# Fitting a two-helix minibinder to a bacterial four-helix bundle

The starting design is a 65-residue minibinder that lays two helices against its target, a bacterial four-helix bundle protein.

Starting design: DDEDDKASKARLAEDIAFLEQMIKYFKSQIKAGTLSKARKKAYKKLIKIDKSKAAQKRSLSALFD

Target: MNTVRAGAPKHFQQLEAWQEAHKLVLAVYANTKGFPRDELFGLVSQMRRAAVSVPANIAEGFKRRGIREKIPFYNIVEGSLEELKYYFILAQDLHYLESNHDLLAQAETAGRLLNGLIESTAARL

This is the structural model for those sequences.
Amino acid sequence: MNTVRAGAPKHFQQLEAWQEAHKLVLAVYANTKGFPRDELFGLVSQMRRAAVSVPANIAEGFKRRGIREKIPFYNIVEGSLEELKYYFILAQDLHYLESNHDLLAQAETAGRLLNGLIESTAARL
Amino acid sequence: DDEDDKASKARLAEDIAFLEQMIKYFKSQIKAGTLSKARKKAYKKLIKIDKSKAAQKRSLSALFD
């Protein structure tokens, strides 16, 4: 009668939303390496911190036990993703990026996966 | 719960301090007068974003009081 079942994620690293967010962080670091040196403490710092905020707050939300306590952290994630989309547009307008298409697509994918995480979490409650 | 709340407040405080530091930095760069017109406009918008995020984080931190 005792069965070992694959269950709900036990660690945030198992969440698809987190995995995509981590890939986005790596992409932001890679794409900002070539920015002008005088942006290192300006736009580069802003972009990298916004990127790291995405998986960090997914992990925070995951740790909380109820949907009401998770929502504020997932709202931070949504805000950080919108902030990043603006930074990708800005970086292309300032000619620091030749194209923002792939970065924007990654941010959109992370957003869709976050929405799925929120919906599946709410369905359990 | 109390330990999670304390940890969250600490991280929010660090985030707010970072945002305030960035606002100060962007203001100093604008005052220095060395930015292109496009970068000056961008930095003014970054200040607005950082102020809005700091206000959001203060409101969230207050929920743990």
């Amino acid at each position: 009668m005792n069965t070992v079942r694959a269950g709900a994620p036990k660690h945030f690293q198992q969440l698809e939303a987190w995995q995509e967010a981590h890939k986005l962080v790596l992409a932001v670091y890679a794409n900002t390496k070539g920015f002008p040196r005088d942006e290192l403490f300006g736009l580069v710092s802003q972009m990298r911190r916004a990127a790291v905020s995405v998986p960090a707050n997914i992990a925070e939300g995951f740790k909380r036990r109820g949907i009401r306590e998770k929502i504020p952290f997932y709202n931070i994630v949504e805000g950080s993703l919108e902030e990043l989309k603006y930074y990708f547009i800005l970086a292309q307008d300032l000619h620091y990026l030749e194209s923002n298409h792939d970065l924007l697509a990654q941010a959109e994918t992370a957003g869709r996966l976050l929405n799925g995480l929120i919906e599946s979490t709410a369905a359990r409650l | 719960d109390d330990e999670d709340d304390k940890a969250s407040k600490a991280r929010l405080a660090e985030d707010i301090a970072f945002l305030e530091q960035m606002i100060k930095y962007f203001k100093s760069q604008i005052k220095a007068g060395t930015l292109s017109k496009a970068r000056k406009k961008a930095y003014k918008k970054l200040i607005k974003i950082d102020k809005s995020k700091a206000a959001q984080k203060r409101s969230l931190s207050a929920l743990f009081d």

Binder helix 1 runs from the target loop around R64, past target R49, to target F41 and G42. Helix 2 returns from target D38 and E39, across Y86 and E83, to P72. All structures and binding outcomes here are computed predictions, not measurements.

Each trial mutates the best design so far, called the incumbent, and is compared with it. Mutations always refer to the binder.

## 1. F26Y

Binder F26, on helix 1, rests against target G42 and Q46. What does adding a hydroxyl with F26Y do?

The variant comes out behind in the prediction, so the starting design stays. Tyrosine keeps the G42 contact but trades packing against Q46 for a hydrogen bond, which may not repay the cost of drawing a hydroxyl out of water.

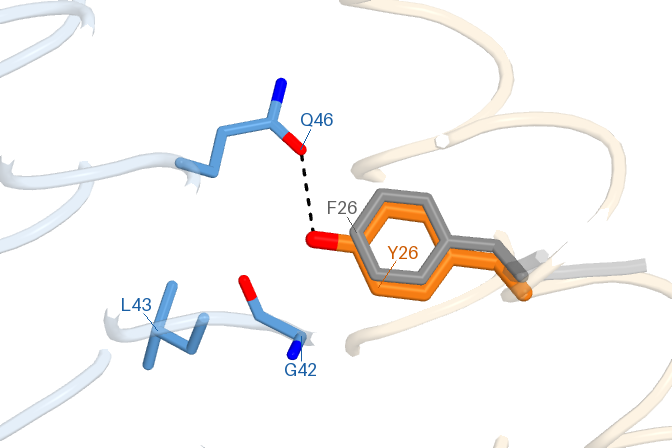
F26Y beside target G42, L43 and Q46, with the old side chain gray, the new one orange and target residues blue. Only one of the repeated predictions is pictured each time, with dashes for its possible hydrogen bonds; some don't hold up in repeat predictions, and the text doesn't count them.

## 2. K53R

On helix 2, binder K53 lies against target E83 and forms a salt bridge with it. Does K53R, which keeps the charge, matter?

It is computed to be favorable and becomes the incumbent. Arginine retains the E83 contacts, presses against target G79 and hydrogen-bonds to target S80. Its broad guanidinium group probably reaches partners that lysine's amine cannot.

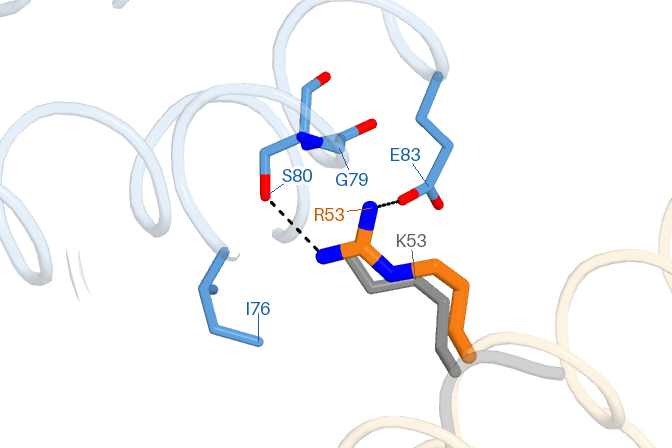
K53R with target I76, G79, S80 and E83.

## 3. D15W+Y25L

In helix 1, binder D15 pairs with the charge of target R49, while binder Y25 covers target F41 and G42. How does D15W+Y25L fare?

It is far inferior by the score and is dropped. The model cannot place this binder reliably, so there are no new contacts to interpret. Replacing a salt bridge with bulk, removing an aromatic ring, or both could be responsible.

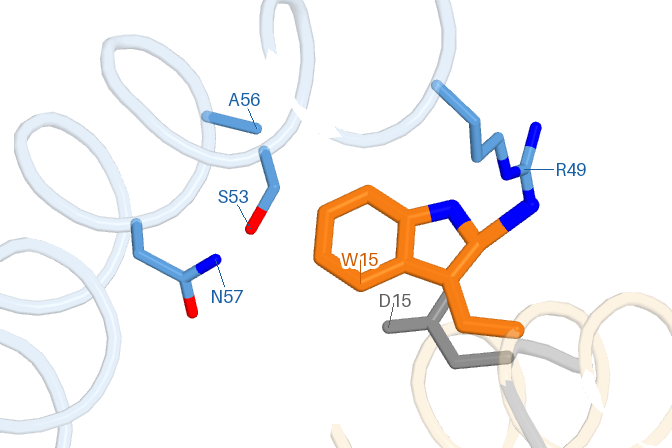
D15W with target R49, S53, A56 and N57.

## 4. I49G+F64M

Along helix 2, binder I49 meets target E83 and Y86, and binder F64 meets target R64 and F73. What follows from I49G+F64M?

The pair comes out far behind in the prediction and is discarded. Glycine makes no lasting target contact, and methionine touches target P72 instead of the old partners. Hydrogen bonds from binder R39 to the target D38 backbone and from binder R53 to target S80 also disappear. Lost packing and glycine's tendency to loosen helices may both contribute.

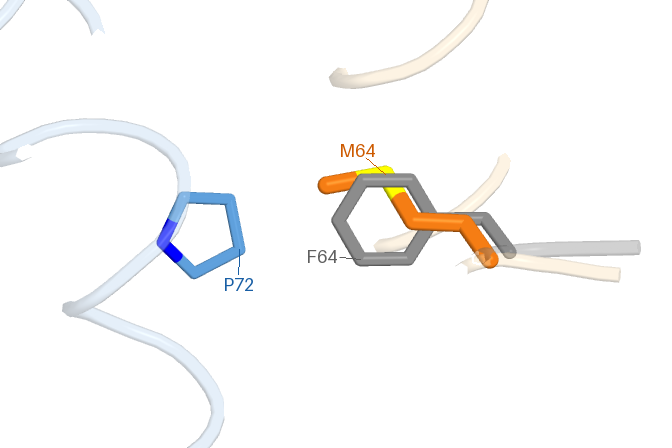
F64M near target P72, with the old binder laid onto the new pose.

## 5. R11F+M22Q

Binder R11 forms a salt bridge with target E60, and binder M22, further along helix 1, touches target G42. Where does R11F+M22Q land?

It is superior by the score, and both mutations are carried forward. F11 lies across target A56, N57 and E60, while Q22 hydrogen-bonds to target Q46 and the backbone of target F41. Binder L46 and K57 gain contacts with target Q46 and I76 respectively, though binder D4 loses its salt bridge to target K63. Broader packing or the new hydrogen bonds could explain the gain.

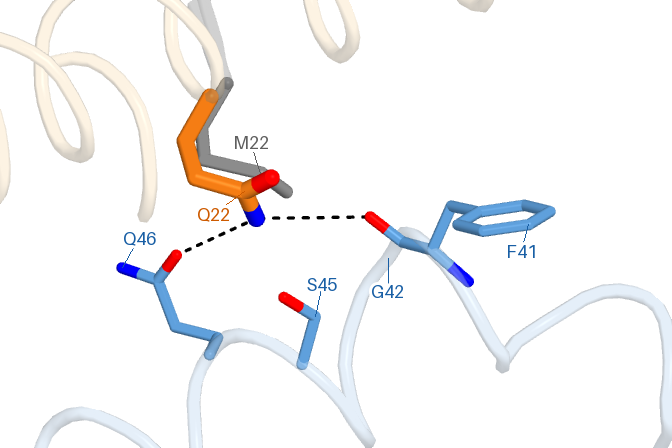
M22Q with target F41, G42, S45 and Q46.

## 6. D4E

Early in helix 1, binder D4 makes a backbone hydrogen bond with target R64. Does the longer side chain of D4E change anything?

The prediction is about level, so the incumbent stays. Glutamate adds packing against target R64 and R65, a salt bridge to R64 and a hydrogen bond to the R65 backbone. It also approaches target E69, whose like charge may offset those additions.

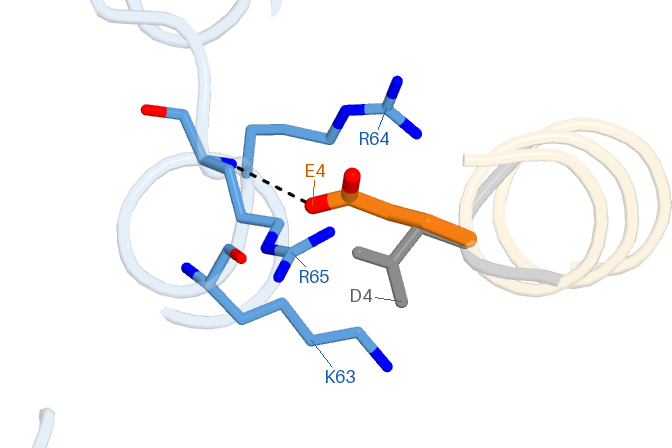
D4E with target K63, R64 and R65.

## 7. A7V+E14P

In helix 1, binder A7 only grazes target K63, as binder E14 does target R49. What happens with A7V+E14P?

The combination is computed to be unfavorable and is set aside. Both new residues remain marginal to the interface. Binder F11 gains contact with target F73, while binder L46 loses target Q46. Proline, which interrupts a helix's backbone hydrogen bonds, is a plausible cause, but it is not tested alone.

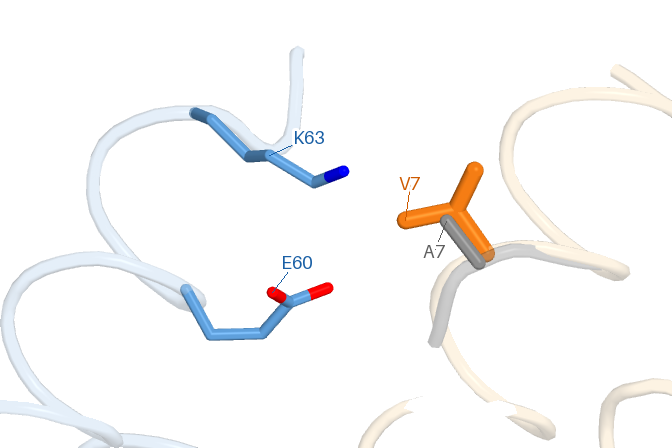
A7V with target E60 and K63.

## 8. R53K

Binder R53 now engages target G79, S80, E83 and the backbone of I76. With helix 1 altered since trial 2, how does the reversal R53K compare?

Lysine comes out behind in the prediction, and arginine stays. Only the E83 contacts survive, supporting the idea that this site rewards arginine's shape and hydrogen bonding beyond its charge.

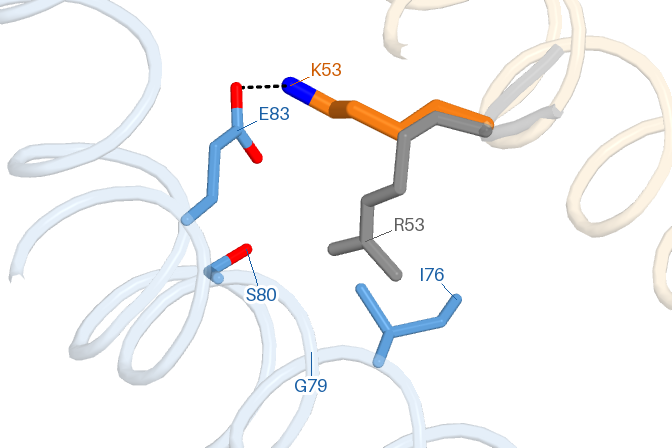
R53K with target I76, G79, S80 and E83.

## 9. E14D

Binder E14 sits on helix 1 just within reach of target R49. What comes of shortening it with E14D?

The score is essentially unchanged, and E14 is retained. Aspartate forms a salt bridge with R49, while binder L46 loses contact with target Q46. A charge pair at the rim may be worth little because water competes for both partners.

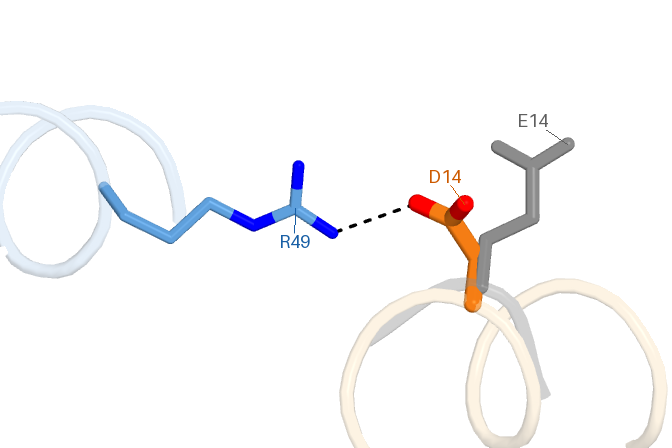
E14D with target R49.

## 10. D15Q+L60V

Binder D15 on helix 1 has its salt bridge to target R49, and binder L60 on helix 2 sits against target P72, F73 and I76. How does D15Q+L60V turn out?

It comes out ahead in the prediction and becomes the incumbent. Q15 hydrogen-bonds to target N57, and V60 keeps leucine's partners. Binder F11 and L12 now reach target F73, and binder Q22 shifts its backbone partner from target F41 to S45. The helices may be settling more snugly, though neither mutation can be credited separately.

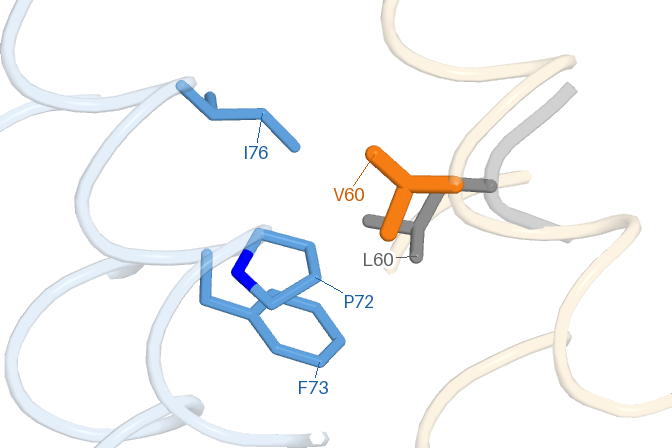
L60V with target P72, F73 and I76.

## 11. F26L+R53F

Binder F26 covers target G42 and Q46, while binder R53 holds its network with target I76, G79, S80 and E83. What is the effect of F26L+R53F?

The variant is inferior by the score and is not kept. Leucine hardly reaches the old partners of F26. F53 still lies against G79 and E83 but cannot supply arginine's hydrogen bonds or salt bridge, and binder Q56 loses its bond to the target N75 backbone. Either site could account for the decline.

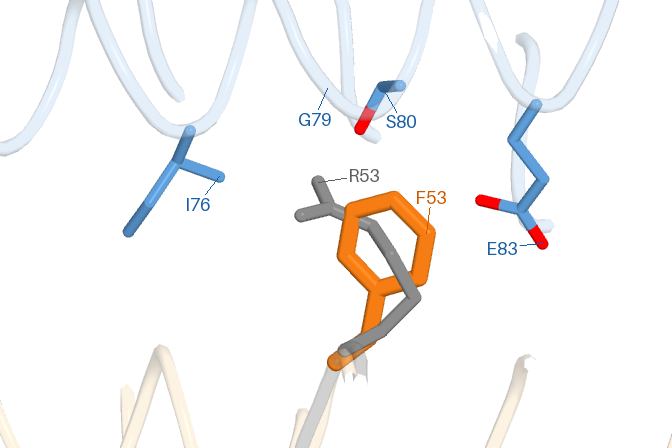
R53F with target I76, G79, S80 and E83.

## 12. R53M+V60M

On helix 2, binder R53 bonds to target I76, S80 and E83, and binder V60 nestles against target P72, F73 and I76. What if both become methionine, in R53M+V60M?

This is computed to be strongly unfavorable, and the incumbent stands. M53 keeps only packing against E83, whereas M60 retains valine's partners. Binder L19, Q22 and L46 also lose contacts. The missing arginine network probably matters, and extra bulk at position 60 may disturb the fit further.

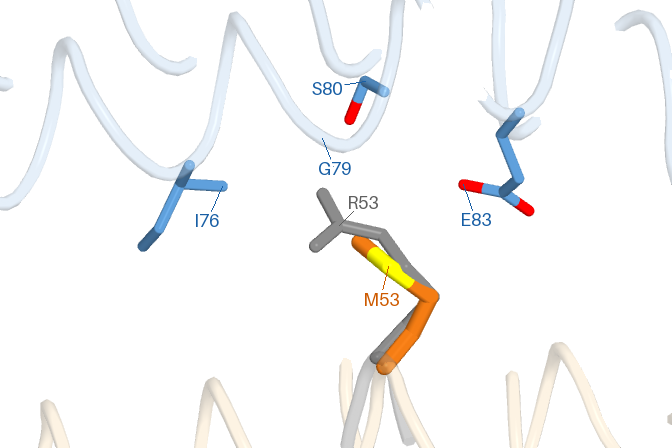
R53M with target I76, G79, S80 and E83.

## 13. A38S

Near the start of helix 2, binder A38 just brushes target L94. Does the more polar A38S make a difference?

It is computed to be roughly neutral, so alanine remains. Serine makes the same glancing contact, suggesting that little depends on this side chain.

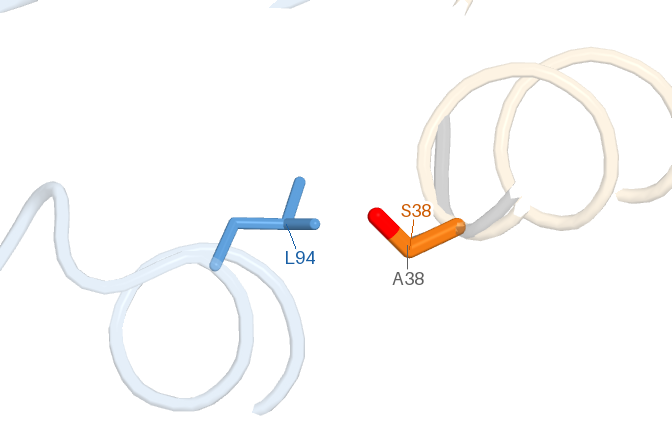
A38S with target L94.

## 14. L19K+Q22S

In helix 1, binder L19 leans on target R49, and binder Q22 hydrogen-bonds to target S45, Q46 and R49. Where does L19K+Q22S leave the design?

It comes out about even in the prediction and is not adopted. K19 forms a salt bridge with target E83, while S22 keeps only a hydrogen bond to Q46. Binder D50 loses its salt bridge to target R49, and binder L46 its contact with target Q46. The new charge pair may balance these losses.

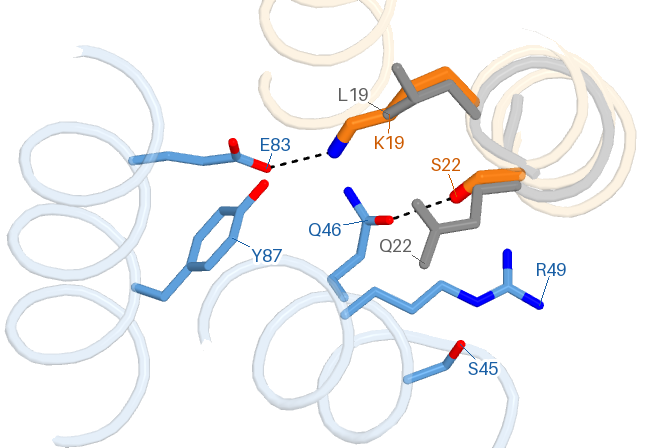
Q22S and L19K with target S45, Q46, R49, E83 and Y87.

## 15. Q22K+K57A

Binder Q22 bonds to target S45, Q46 and R49, and binder K57 on helix 2 lies along target I76. How does Q22K+K57A compare?

By the score it is inferior, so the incumbent holds. K22 touches Q46 and pairs with target E83 but gives up glutamine's hydrogen bonds, and A57 scarcely reaches I76. Binder R39 and Y43 gain contacts, while binder L19, Y25 and F26 lose some. Poorer seating of helix 1, lost packing at position 57, or both may be the cause.

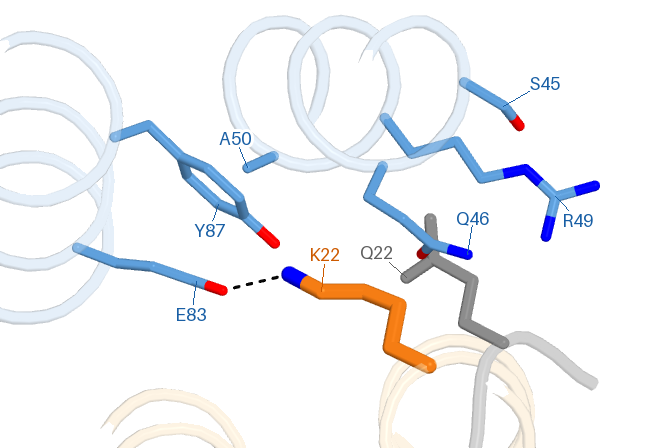
Q22K with target S45, Q46, R49 and E83.

## 16. F18Y+L19I

Binder F18 and L19, neighbors on helix 1, both rest against target R49. What does F18Y+L19I do?

The prediction hardly moves, and neither mutation is kept. Both new residues still contact R49, Y18 adds a hydrogen bond to target S45, and binder K57 gains one to target S53. These bonds may simply replace others made with water.

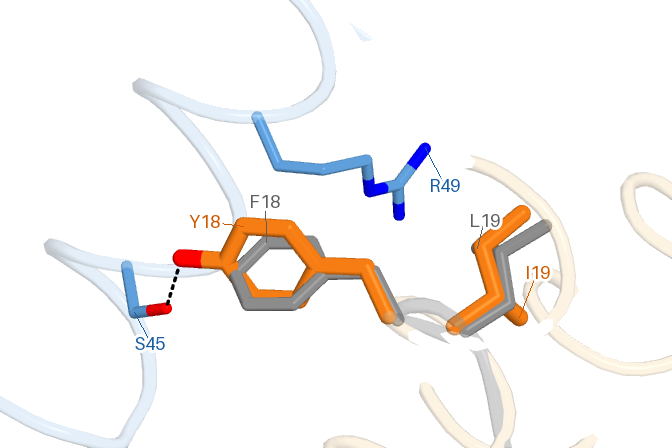
F18Y and L19I with target S45 and R49.

## 17. Q22M+K45T

Binder Q22 has its hydrogen bonds to target S45, Q46 and R49, and binder K45 on helix 2 touches target Y86. What results from Q22M+K45T?

The variant roughly ties by the score, leaving the incumbent in place. M22 fits against target G42, S45 and Q46, T45 keeps the Y86 contact, and binder K57 comes near the like charge of target R49. Packing apparently can replace hydrogen bonding at position 22. This hints that R11F mattered more in trial 5, although no variant isolates it.

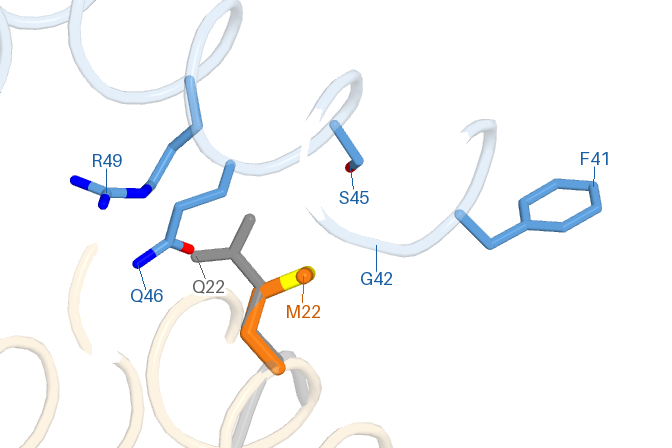
Q22M with target F41, G42, S45, Q46 and R49.

## 18. L46M

Binder L46 on helix 2 contacts target Q46 and Y87. Does the more flexible L46M shift the balance?

It is computed to make little difference, and leucine stays. Methionine keeps those partners and also reaches target L43, perhaps gaining only enough to pay for ordering its side chain.

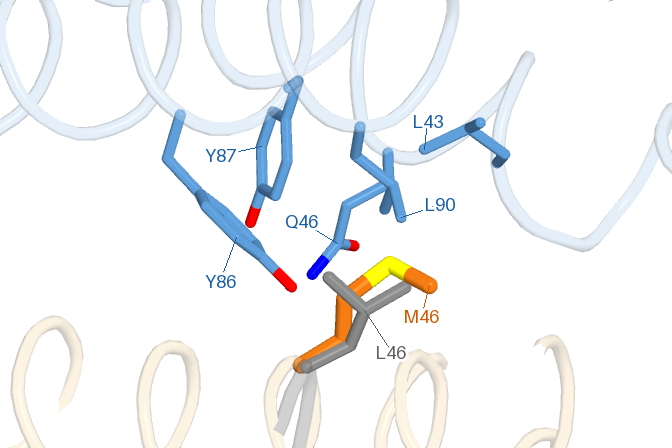
L46M with target L43, Q46, Y86, Y87 and L90.

## The resulting design

The best design of the series carries R11F+D15Q+M22Q+K53R+L60V. It comes out far ahead of the start in the prediction, and its interface is modelled with confidence.

Final design: DDEDDKASKAFLAEQIAFLEQQIKYFKSQIKAGTLSKARKKAYKKLIKIDKSRAAQKRSVSALFD

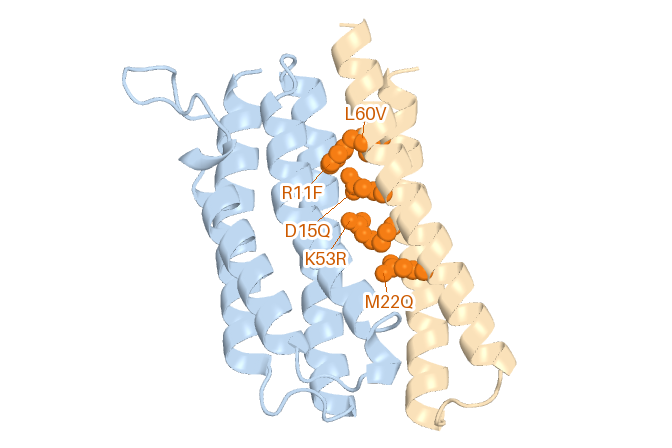
The whole final complex, with the target pale blue, the binder pale orange and side chains that differ from the start as orange spheres.

## What this target wants from a binder

The predictions most clearly favor arginine at binder position 53, where it engages target G79, S80, E83 and the I76 backbone. Lysine is inferior in both direct comparisons, and paired mutations that put a nonpolar residue there also fall behind.

They also favor an aromatic F11 over target A56, N57, E60 and F73, a neutral polar Q15 facing target N57, and a compact hydrophobic V60 against target P72, F73 and I76. Each arrives with a second mutation, so its own share is uncertain. Binder position 22 appears to accept either glutamine's hydrogen bonds or methionine's packing.

The predictions support keeping aromatic Y25 and F26 over the target loop at G42, hydrophobic I49 by target Y86, long K57 along target I76, and aromatic F64 by target F73. Of these, only position 26 is tested alone, and it prefers phenylalanine to tyrosine. Binder positions 4, 14, 18, 19, 38 and 46 tolerate the conservative changes tried without computed benefit.

The predictions argue against proline or glycine within the helices and against trimming well-seated side chains, though that evidence comes from paired mutations. An added hydrogen bond or salt bridge is not enough by itself, since several appear here with no gain in predicted binding.